Q: What kind of surface does the binder cover on this target, a DUF3024 domain-containing protein from Burkholderiales?

A: Mostly helices and their adjoining loops, with a mix of charged and hydrophobic side chains. The structures and binding effects discussed here are all inferred by computation, not observed.

Q: The target sequence is: MNAARAPRDLTLHRLERALKERVRYRFVQPTVLIDEQGYRVESPCCSRNVDSSGGTIAIALLKPPVGEHPCWTLCARDHQQQAWVEKERADQIEPLLDLLCLDSERQFWP

The starting binder, a nanobody numbered sequentially along its chain, is: QVQLQESGGGLVQAGGSLRLSCAASGSTSSIAYMGWYRQAPGKQREFVAISGSYRMDYAGSVKGRFTISRDNAKNTVYLQMNSLEPEDTAVYYCNVRANGRNYWGQGTQVTVSA

Predicted structure:
């Protein structure tokens, strides 16, 4: 018997689970925010090159499929230009989660 | 707890090949990533290759020569190393990411003679 609950977001759950397995930047805990663009990954920042004040920084933006273009899109944050840079599109979310969490070329995590 | 058992290291002449293996046991139901790092004398440990379920990535210095693969039924990752060079000489470490934790093997020595 279930009490009334807030709506579940399966994409949020999958992203949060994947982030637990990320390879880099593990000394802080990232959070996922949902806005009109999609799922934004933010993290406390301790890097002087990104945010000297030690606040939060944007790491990644995962855009779900929309309209007539049913592809997932993963963007990285260009901190100098304060802009999102598209890195990859895929029909499935999983390859994008691997890209984000492996980050072998250091495109997402400082 | 995940336990790792590495094998396959050794001495080989330049141009030769070796295949490293790393078998994971214990609490293996949530393995996300398996990979290989290496550390040469006097240098920091460096990334070599890593495998997720859908993606494999390599360090630039080994692309085209090394191939990572996984046998998910055996929870075993392999590193096929071809066209070995003396600069590939290092201790190679298996790395497994599971259940929010990183597990490391004890390392296996690979020595490539000129």
């Amino acid at each position: 018997m279930n009490a009334a609950r807030a709506p579940r977001d399966l994409t949020l759950h999958r992203l949060e689970r994947a982030l637990k397995e990320r390879v880099r930047y593990r000394f802080v805990q990232p959070t996922v925010l949902i806005d009109e663009q999609g799922y934004r990954v933010e993290s406390p920042c301790c890097s002087r090159n990104v945010d000297s004040s030690g606040g939060t920084i944007a790491i990644a933006l995962l855009k779900p499929p929309v309209g007539e273009h049913p592809c997932w899109t993963l963007c990285a944050r260009d901190h100098q230009q304060q802009a999102w840079v598209e890195k990859e599109r895929a029909d499935q979310i999983e390859p994008l989660l691997d890209l984000l969490c492996l980050d072998s070329e250091r495109q997402f995590w400082p | 707890q995940v336990q790792l058992q590495e094998s396959g290291g050794g001495l080989v002449q330049a141009g030769g090949s070796l295949r490293l293996s790393c078998a994971a046991s214990g609490s293996t139901s949530s393995i996300a990533y398996m990979g290989w790092y290496r550390q040469a004398p006097g240098k920091q440990r460096e990334f070599v290759a890593i495998s997720g379920s859908y993606r494999m990535d390599y360090a630039g210095s080994v692309k085209g020569r090394f191939t990572i693969s996984r046998d998910n039924a055996k929870n075993t990752v392999y590193l096929q190393m071809n066209s070995l060079e003396p600069e590939d000489t290092a201790v190679y470490y298996c790395n497994v990411r599971a259940n929010g934790r990183n597990y490391w093997g004890q390392g296996t020595q690979v020595t490539v003679s000129a």

What is each candidate compared with?

A: The parent, meaning the best design so far, from which it is made.

Q: The first mutation is S53E, in CDR2. The starting binder has no reliable placement, so Ser53 has no contacts to describe. How is the predicted favourability of binding affected?

A: It goes up greatly, and this candidate becomes the parent. Glu53 hydrogen-bonds through its backbone to the target's Asp98. That doesn't explain the gain, since serine has the same backbone.

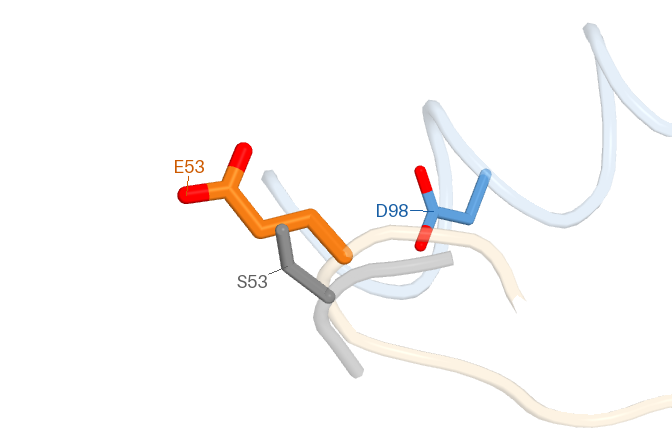
S53E near the target's Asp98, with the old side chain gray, the new one orange and target residues blue, as in all the close-ups. In every panel, a dashed line is a polar contact in that particular model; only those that persist from model to model count as bonds in the text.

Q: In CDR2, Gly52 grazes the target's Asp98 and Leu102. Arg55 forms a salt bridge with Glu88, rests on Asp98 and Leu99, and hydrogen-bonds to Asp98 through its backbone. So if I introduce G52R+R55Y, does predicted binding go down?

A: No, it goes up, and both mutations are kept. Arg52 pairs with the target's Asp98, hydrogen-bonds to the backbone of Glu21 and lies against Cys101 and Leu102. Tyr55 gives up the salt bridge and covers Pro95, Asp98 and Leu99. Nearby, the binder's Tyr33 trades Leu102 for a hydrogen bond to Arg26, Ile50 moves from Leu102 to Val23, Asp57 reaches Leu102, and Phe47 leaves Ser104. Arginine plausibly fills space that glycine leaves empty, though neither mutation can take sole credit.

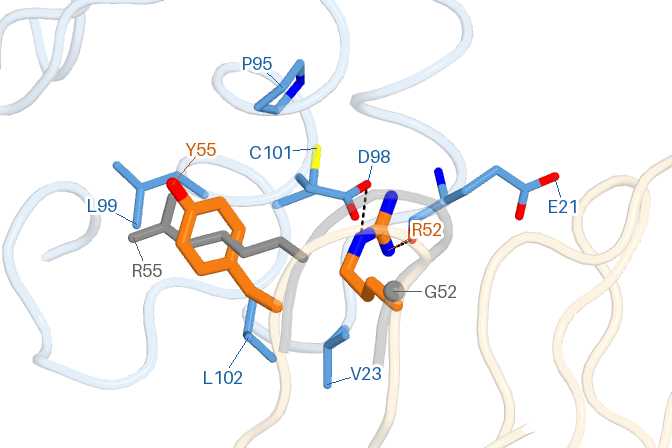
G52R+R55Y among the target's Glu21, Pro95, Asp98, Leu99 and Leu102.

Q: Also in CDR2, Ile50 touches the target's Val23, and Asp57 touches Leu102 and Ser104. Classify I50V+D57N as affinity-enhancing, affinity-reducing or neutral in the model.

A: Strongly affinity-reducing, with no dependable binding position left. Valine may be too short to reach Val23, but Asn57 could also be responsible.

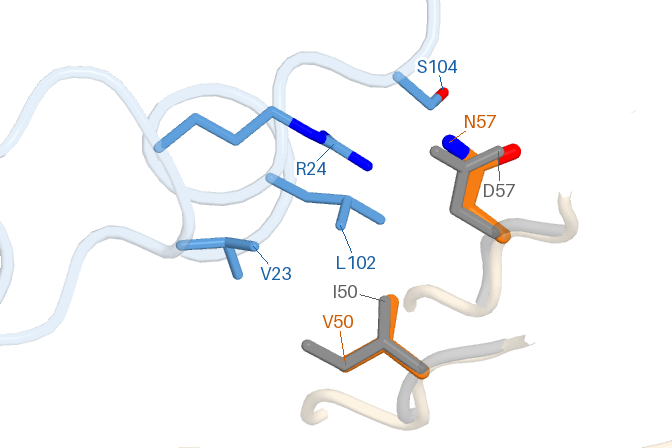
I50V+D57N on the parent's pose, near the target's Val23, Leu102 and Ser104.

Q: The binder's Asp57 still sits against Leu102 and Ser104, while its Asn102, in CDR3, only brushes the target's Arg26. Is D57G+N102D predicted to be harmful or helpful?

A: Helpful, apparently, and this is the new parent. Asp102 forms a salt bridge with Arg26, and Gly57 makes little contact. Ile50 regains the target's Leu102, while in the framework Phe47 regains Ser104 and Lys63 pairs with Glu105. The gain could come from the new charge pairs, from clearing a carboxylate away from a hydrophobic leucine, or both.

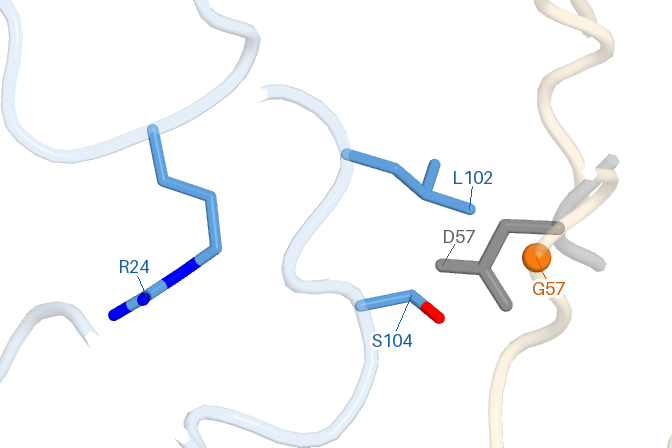
D57G beside the target's Arg24, Leu102 and Ser104.

Q: Tyr54 in CDR2 lies across the target's Glu94, Pro95 and Asp98, with a backbone hydrogen bond to Asp98. Ala98 in CDR3 skims Glu21. What does Y54S+A98Y do to the computed favourability of binding?

A: It goes down sharply, and the binder can't be placed reliably. Serine probably sacrifices the ring's broad contact, and the new tyrosine may crowd Glu21. The effects can't be separated.

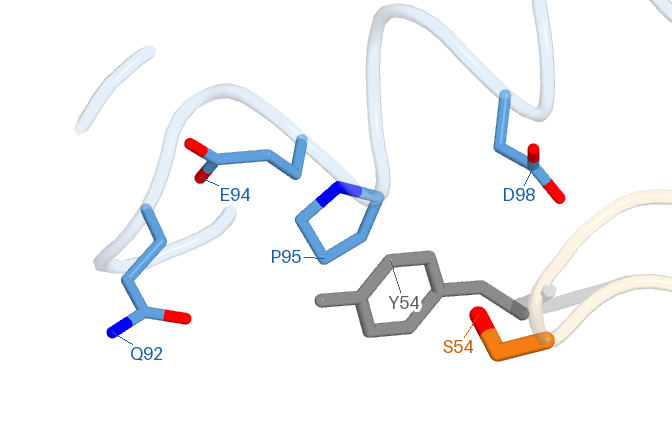
Y54S on the parent's pose, near the target's Glu94, Pro95 and Asp98.

Q: Ile50 now touches the target's Val23 and Leu102, and Gly57 is just within reach of Leu102 and Ser104. If I introduce I50T+G57I, does expected binding go down?

A: Yes, it drops steeply, leaving no trustworthy pose. Threonine is shorter and more polar than that hydrophobic pair would seem to prefer, and isoleucine may not fit where glycine sits.

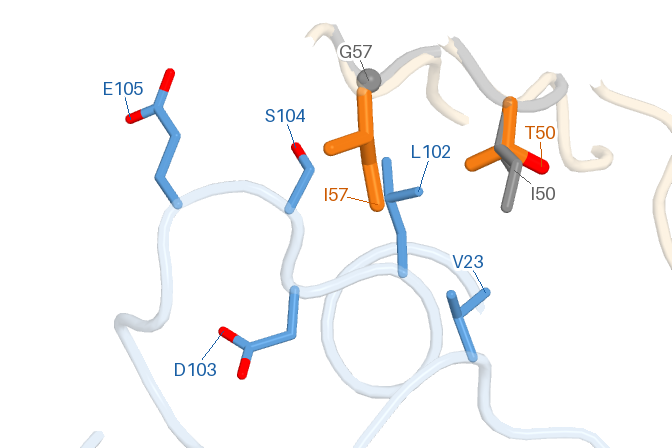
I50T+G57I on the parent's pose, near the target's Val23, Leu102 and Ser104.

Q: Tyr55 covers the target's Pro95, Asp98 and Leu99, and in this parent its backbone hydrogen-bonds to Asp98. Which affinity class is predicted for Y55F?

A: Neutral, so the parent stays. Phe55 keeps the same contacts, which suggests that the hydroxyl adds little.

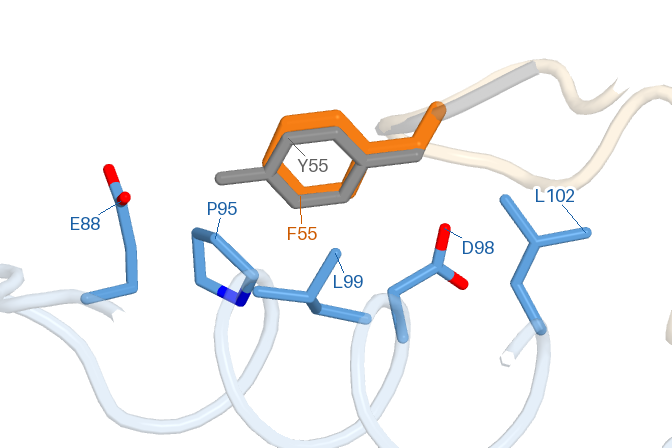
Y55F against the target's Pro95, Asp98 and Leu99.

Q: Take that same Tyr55 together with Gly57, at the edge of the target's Leu102 and Ser104. Is Y55R+G57A harmful or helpful in the model?

A: Harmful, apparently. Arg55 restores the salt bridge to Glu88 and hydrogen-bonds to the backbone of Pro95, Ala57 meets Leu102, and the binder's Arg97 settles against Glu21. But Phe47 loses Ser104, Arg52 loses Cys101, and Lys63 parts from Glu105. Those losses, or the missing ring, may outweigh the gains.

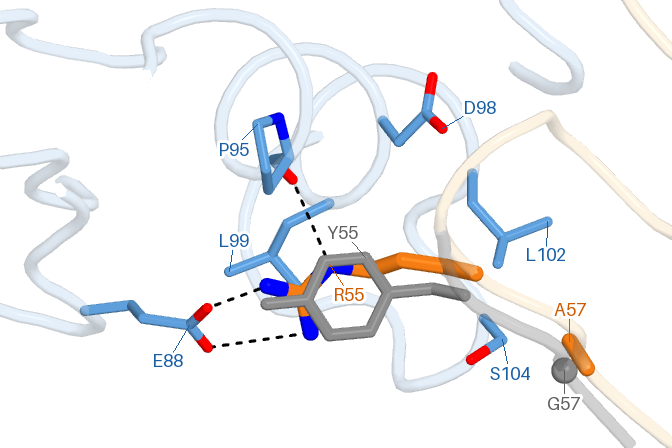
Y55R+G57A near the target's Glu88, Pro95, Leu99 and Leu102.

Q: Ile50 sits on the target's Val23 and Leu102, and Tyr54 on Glu94, Pro95 and Asp98. How does the modelled favourability of binding respond to I50E+Y54M?

A: It goes down a long way, and the binder docks differently. Glu50 pairs with the target's Arg17, while Met54 scarcely reaches Asp98 and Leu102. A charge at a hydrophobic contact and the loss of a ring could each undermine the earlier arrangement.

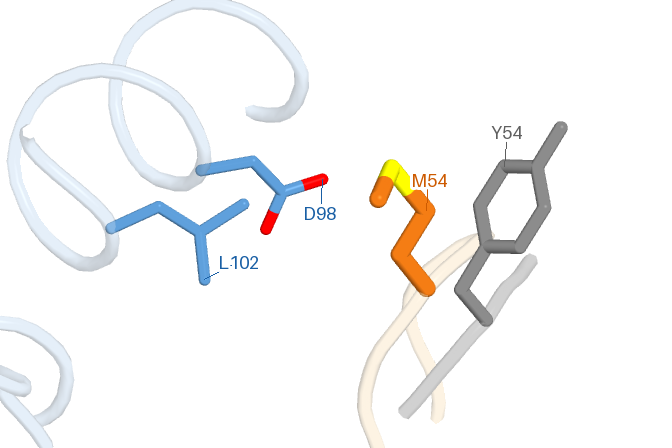
Y54M near the target's Asp98 and Leu102, with the parent overlaid on the candidate's pose.

Q: Ala32 in CDR1 rests against the target's Glu21. So with A32D, does predicted binding go down?

A: Yes, it drops heavily, and no convincing complex forms. Aspartate brings extra bulk and a negative charge next to a glutamate, so repulsion or crowding is likely.

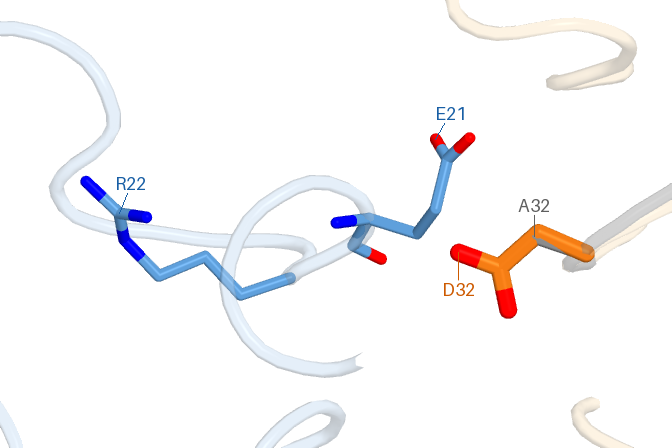
A32D on the parent's pose, beside the target's Glu21 and Arg22.

Q: Tyr33 in CDR1 leans on the target's Val23 and hydrogen-bonds to Arg26, while Gly57 grazes Leu102 and Ser104. Classify Y33D+G57K by predicted affinity.

A: Strongly affinity-reducing, with the placement now uncertain. Aspartate might complement Arg26 in charge, but it can't replace a ring against Val23. Lysine may also be too large for position 57.

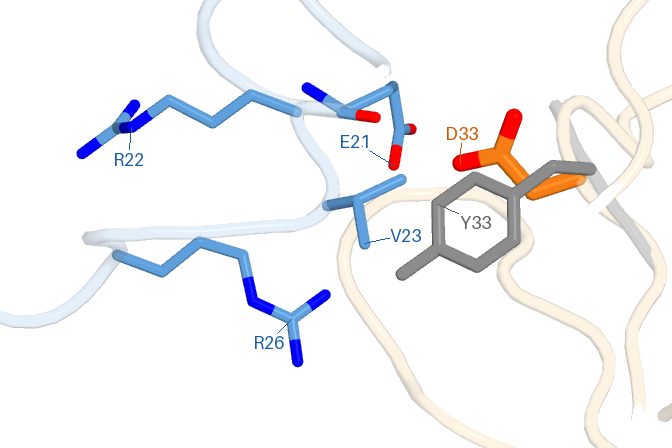
Y33D on the parent's pose, near the target's Val23 and Arg26.

Q: Y33L changes only that tyrosine, the partner of the target's Val23 and Arg26. Is it expected to be harmful or helpful?

A: Very harmful, apparently, and the model finds no secure pose. Leucine is hydrophobic but lacks the flat ring and the hydroxyl, so hydrophobicity alone seems insufficient here.

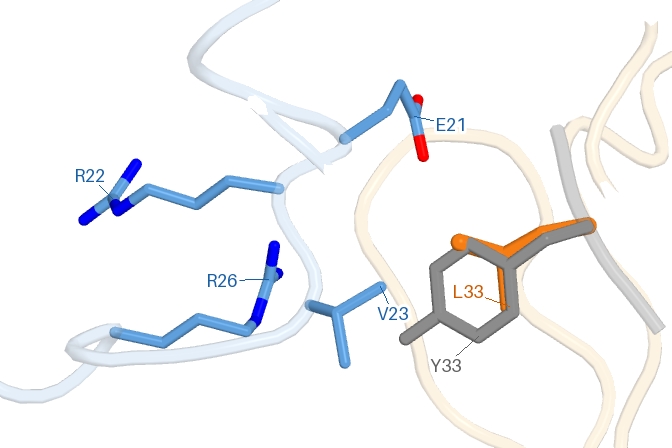
Y33L near the target's Glu21, Val23 and Arg26.

Q: How is the predicted favourability of binding affected by I50K, which replaces the isoleucine touching the target's Val23 and Leu102?

A: It goes down. Lys50 still touches both, presumably with its long hydrocarbon stem, but the binder's Phe47 loses Ser104. Holding a charge near those hydrophobic side chains probably carries a cost.

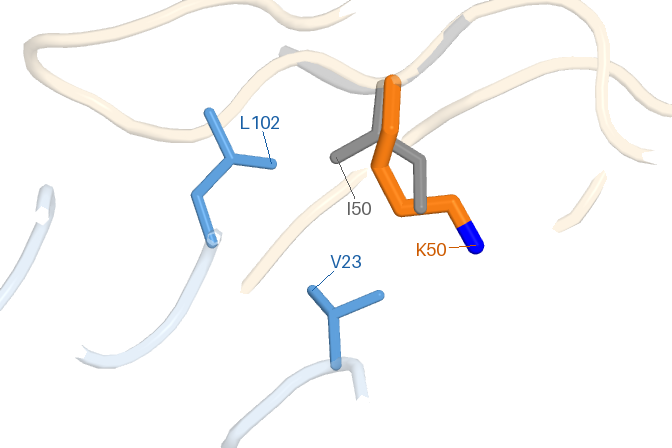
I50K beside the target's Val23 and Leu102.

Q: Arg97 in CDR3 forms a salt bridge with the target's Glu21, hydrogen-bonds to the backbone of Lys20 and lies against Arg26 despite their like charges. If I introduce R97P, does computed binding go down?

A: Yes, it drops markedly, and the docking becomes unreliable. Proline can supply neither the salt bridge nor the hydrogen bond, and it may distort CDR3.

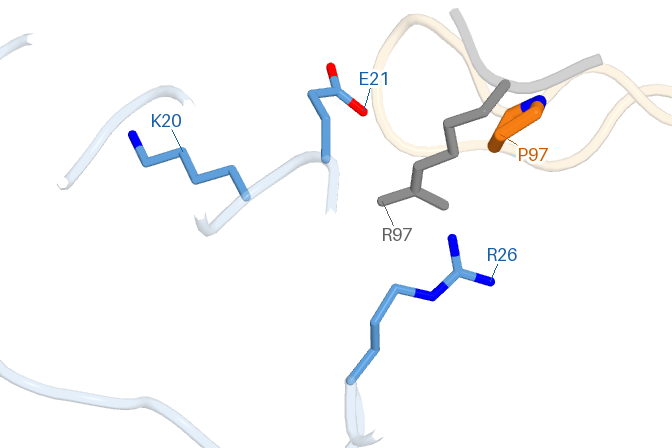
R97P on the parent's pose, near the target's Lys20, Glu21 and Arg26.

Q: Return to Tyr33, against the target's Val23 and bonded to Arg26. Does the model class Y33S as affinity-enhancing, affinity-reducing or neutral?

A: Strongly affinity-reducing, without a settled pose. Serine has a hydroxyl but little reach. Taken with the leucine result, this suggests the site needs tyrosine's length and ring, perhaps with its hydrogen bond too.

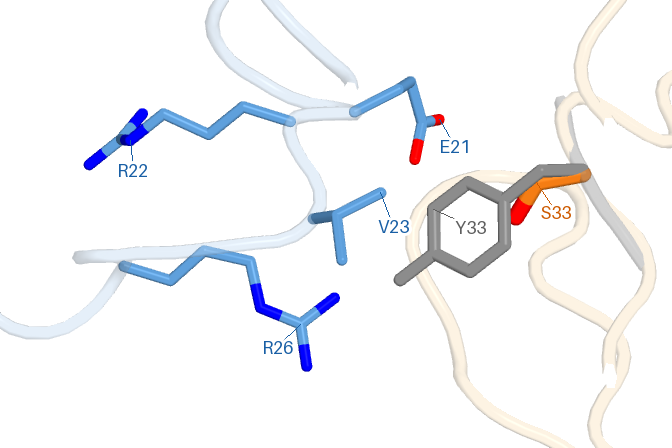
Y33S on the parent's pose, near the target's Val23 and Arg26.

Q: I50L rearranges the branching of the side chain that meets the target's Val23 and Leu102. Is it harmful or helpful, by prediction?

A: Neither, apparently, and the parent keeps Ile50. Leu50 holds on to Val23 but not Leu102. An uncharged hydrophobic side chain of this size seems to be enough.

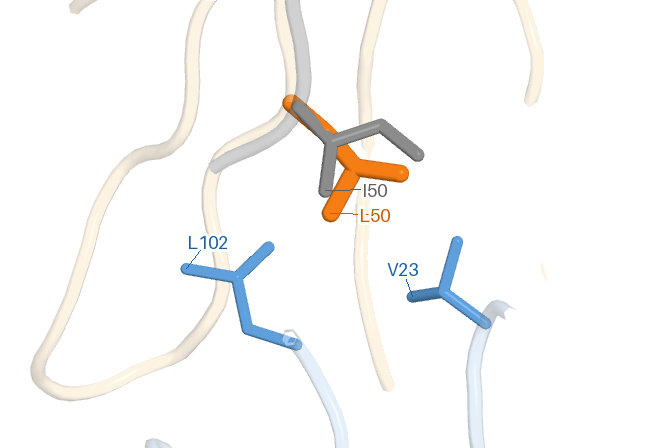
I50L beside the target's Val23 and Leu102.

Q: Arg52 pairs with the target's Asp98, bonds to the backbone of Glu21 and lies along Cys101 and Leu102. What happens to the expected favourability of binding with R52L?

A: It goes down severely, with no credible placement. Leucine could offer hydrophobic contact, but not the polar links that appear to tie the target's two helical stretches to the binder.

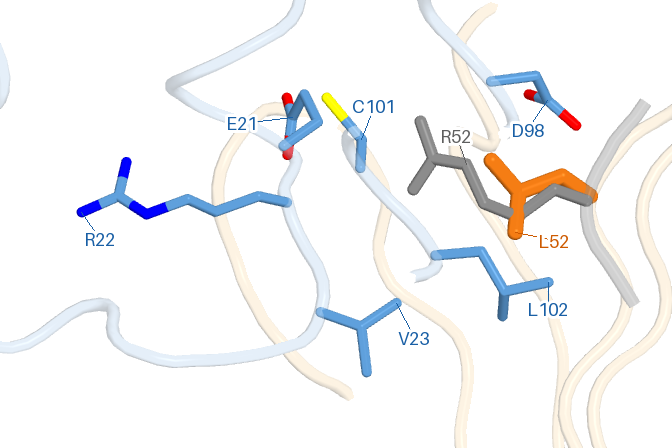
R52L on the parent's pose, among the target's Glu21, Asp98, Cys101 and Leu102.

Q: Tyr54 and Tyr55 together cover the target's Glu94, Pro95, Asp98 and Leu99, and both bond to Asp98 through their backbones. So if I introduce Y54F+Y55F, does modelled binding go down?

A: No, it holds about steady, and the parent is unchanged. The phenylalanines keep all those contacts, so both hydroxyls look dispensable.

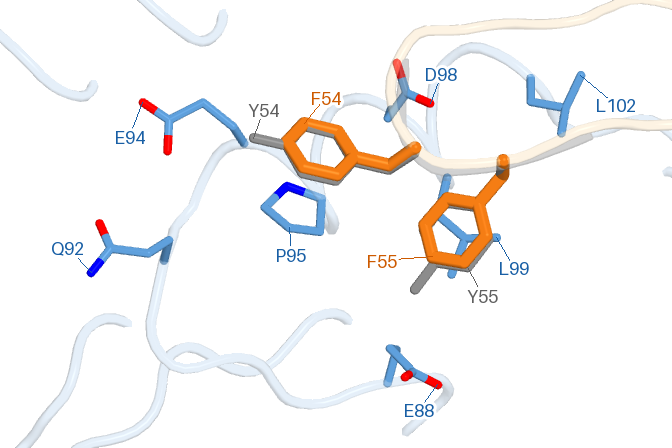
Y54F+Y55F over the target's Glu94, Pro95, Asp98 and Leu99.

Q: Ala32 rests on the target's Glu21, which Asn99 in CDR3 touches only lightly. Classify the predicted effect of A32R+N99R on affinity.

A: Strongly affinity-reducing, and the binder has no well-defined position. Positive charges might seem to suit Glu21, but the binder's Arg97 already pairs with it, and the added arginines may crowd the site. Either mutation could be responsible.

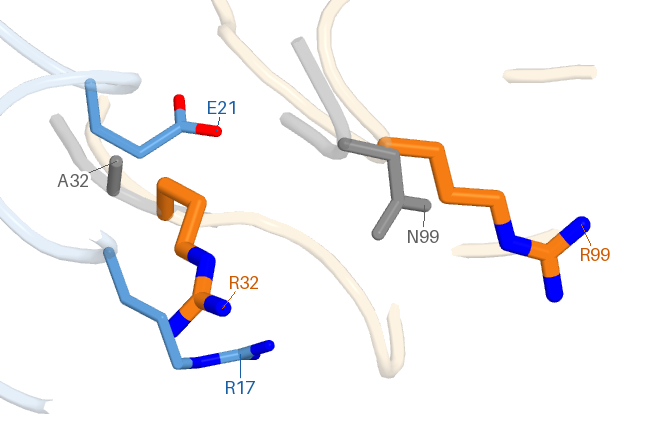
A32R+N99R on the parent's pose, near the target's Arg17 and Glu21.

Q: Which design comes out best overall?

A: The one carrying G52R+S53E+R55Y+D57G+N102D. It is predicted to bind far better than the starting design, and its modelled interface is well defined.

Its sequence is: QVQLQESGGGLVQAGGSLRLSCAASGSTSSIAYMGWYRQAPGKQREFVAISREYYMGYAGSVKGRFTISRDNAKNTVYLQMNSLEPEDTAVYYCNVRANGRDYWGQGTQVTVSA

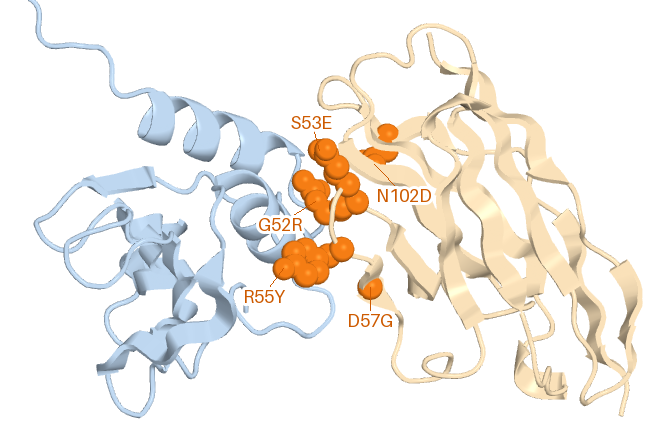
The final complex, with the target pale blue, the binder pale orange and the side chains that differ from the start as orange spheres.

Q: What does this target want from a binder?

A: The predictions favor a CDR2 built around the target's Asp98. Arg52 pairs with it while reaching the backbone of Glu21. Aromatic rings at 54 and 55, tyrosine or phenylalanine, cover the helix around Pro95, and their backbones also bond to Asp98. Position 50 suits isoleucine or leucine against Val23. Glu53 is favored over serine, though the contacts don't show why.

On the target's Lys20 to Arg26 stretch, the predictions favor a small Ala32 against Glu21, Tyr33 spanning Val23 and Arg26, and Arg97 paired with Glu21, to which the backbone of Gly100 also bonds. The binder's Asp102 complements Arg26, although its benefit is seen only together with Gly57. The framework's Phe47 and Lys63 extend the contact to Ser104 and Glu105.

The predictions argue against replacing Tyr33, Arg52 or Arg97 with the shorter side chains tried, and against aspartate at 32 or lysine at 50. Losing the ring at 54 or 55, shrinking residue 50, enlarging Gly57 and adding bulk around the target's Glu21 also look unfavorable, though that evidence comes from paired mutations. A new salt bridge is no guarantee of better predicted binding when the surrounding fit suffers.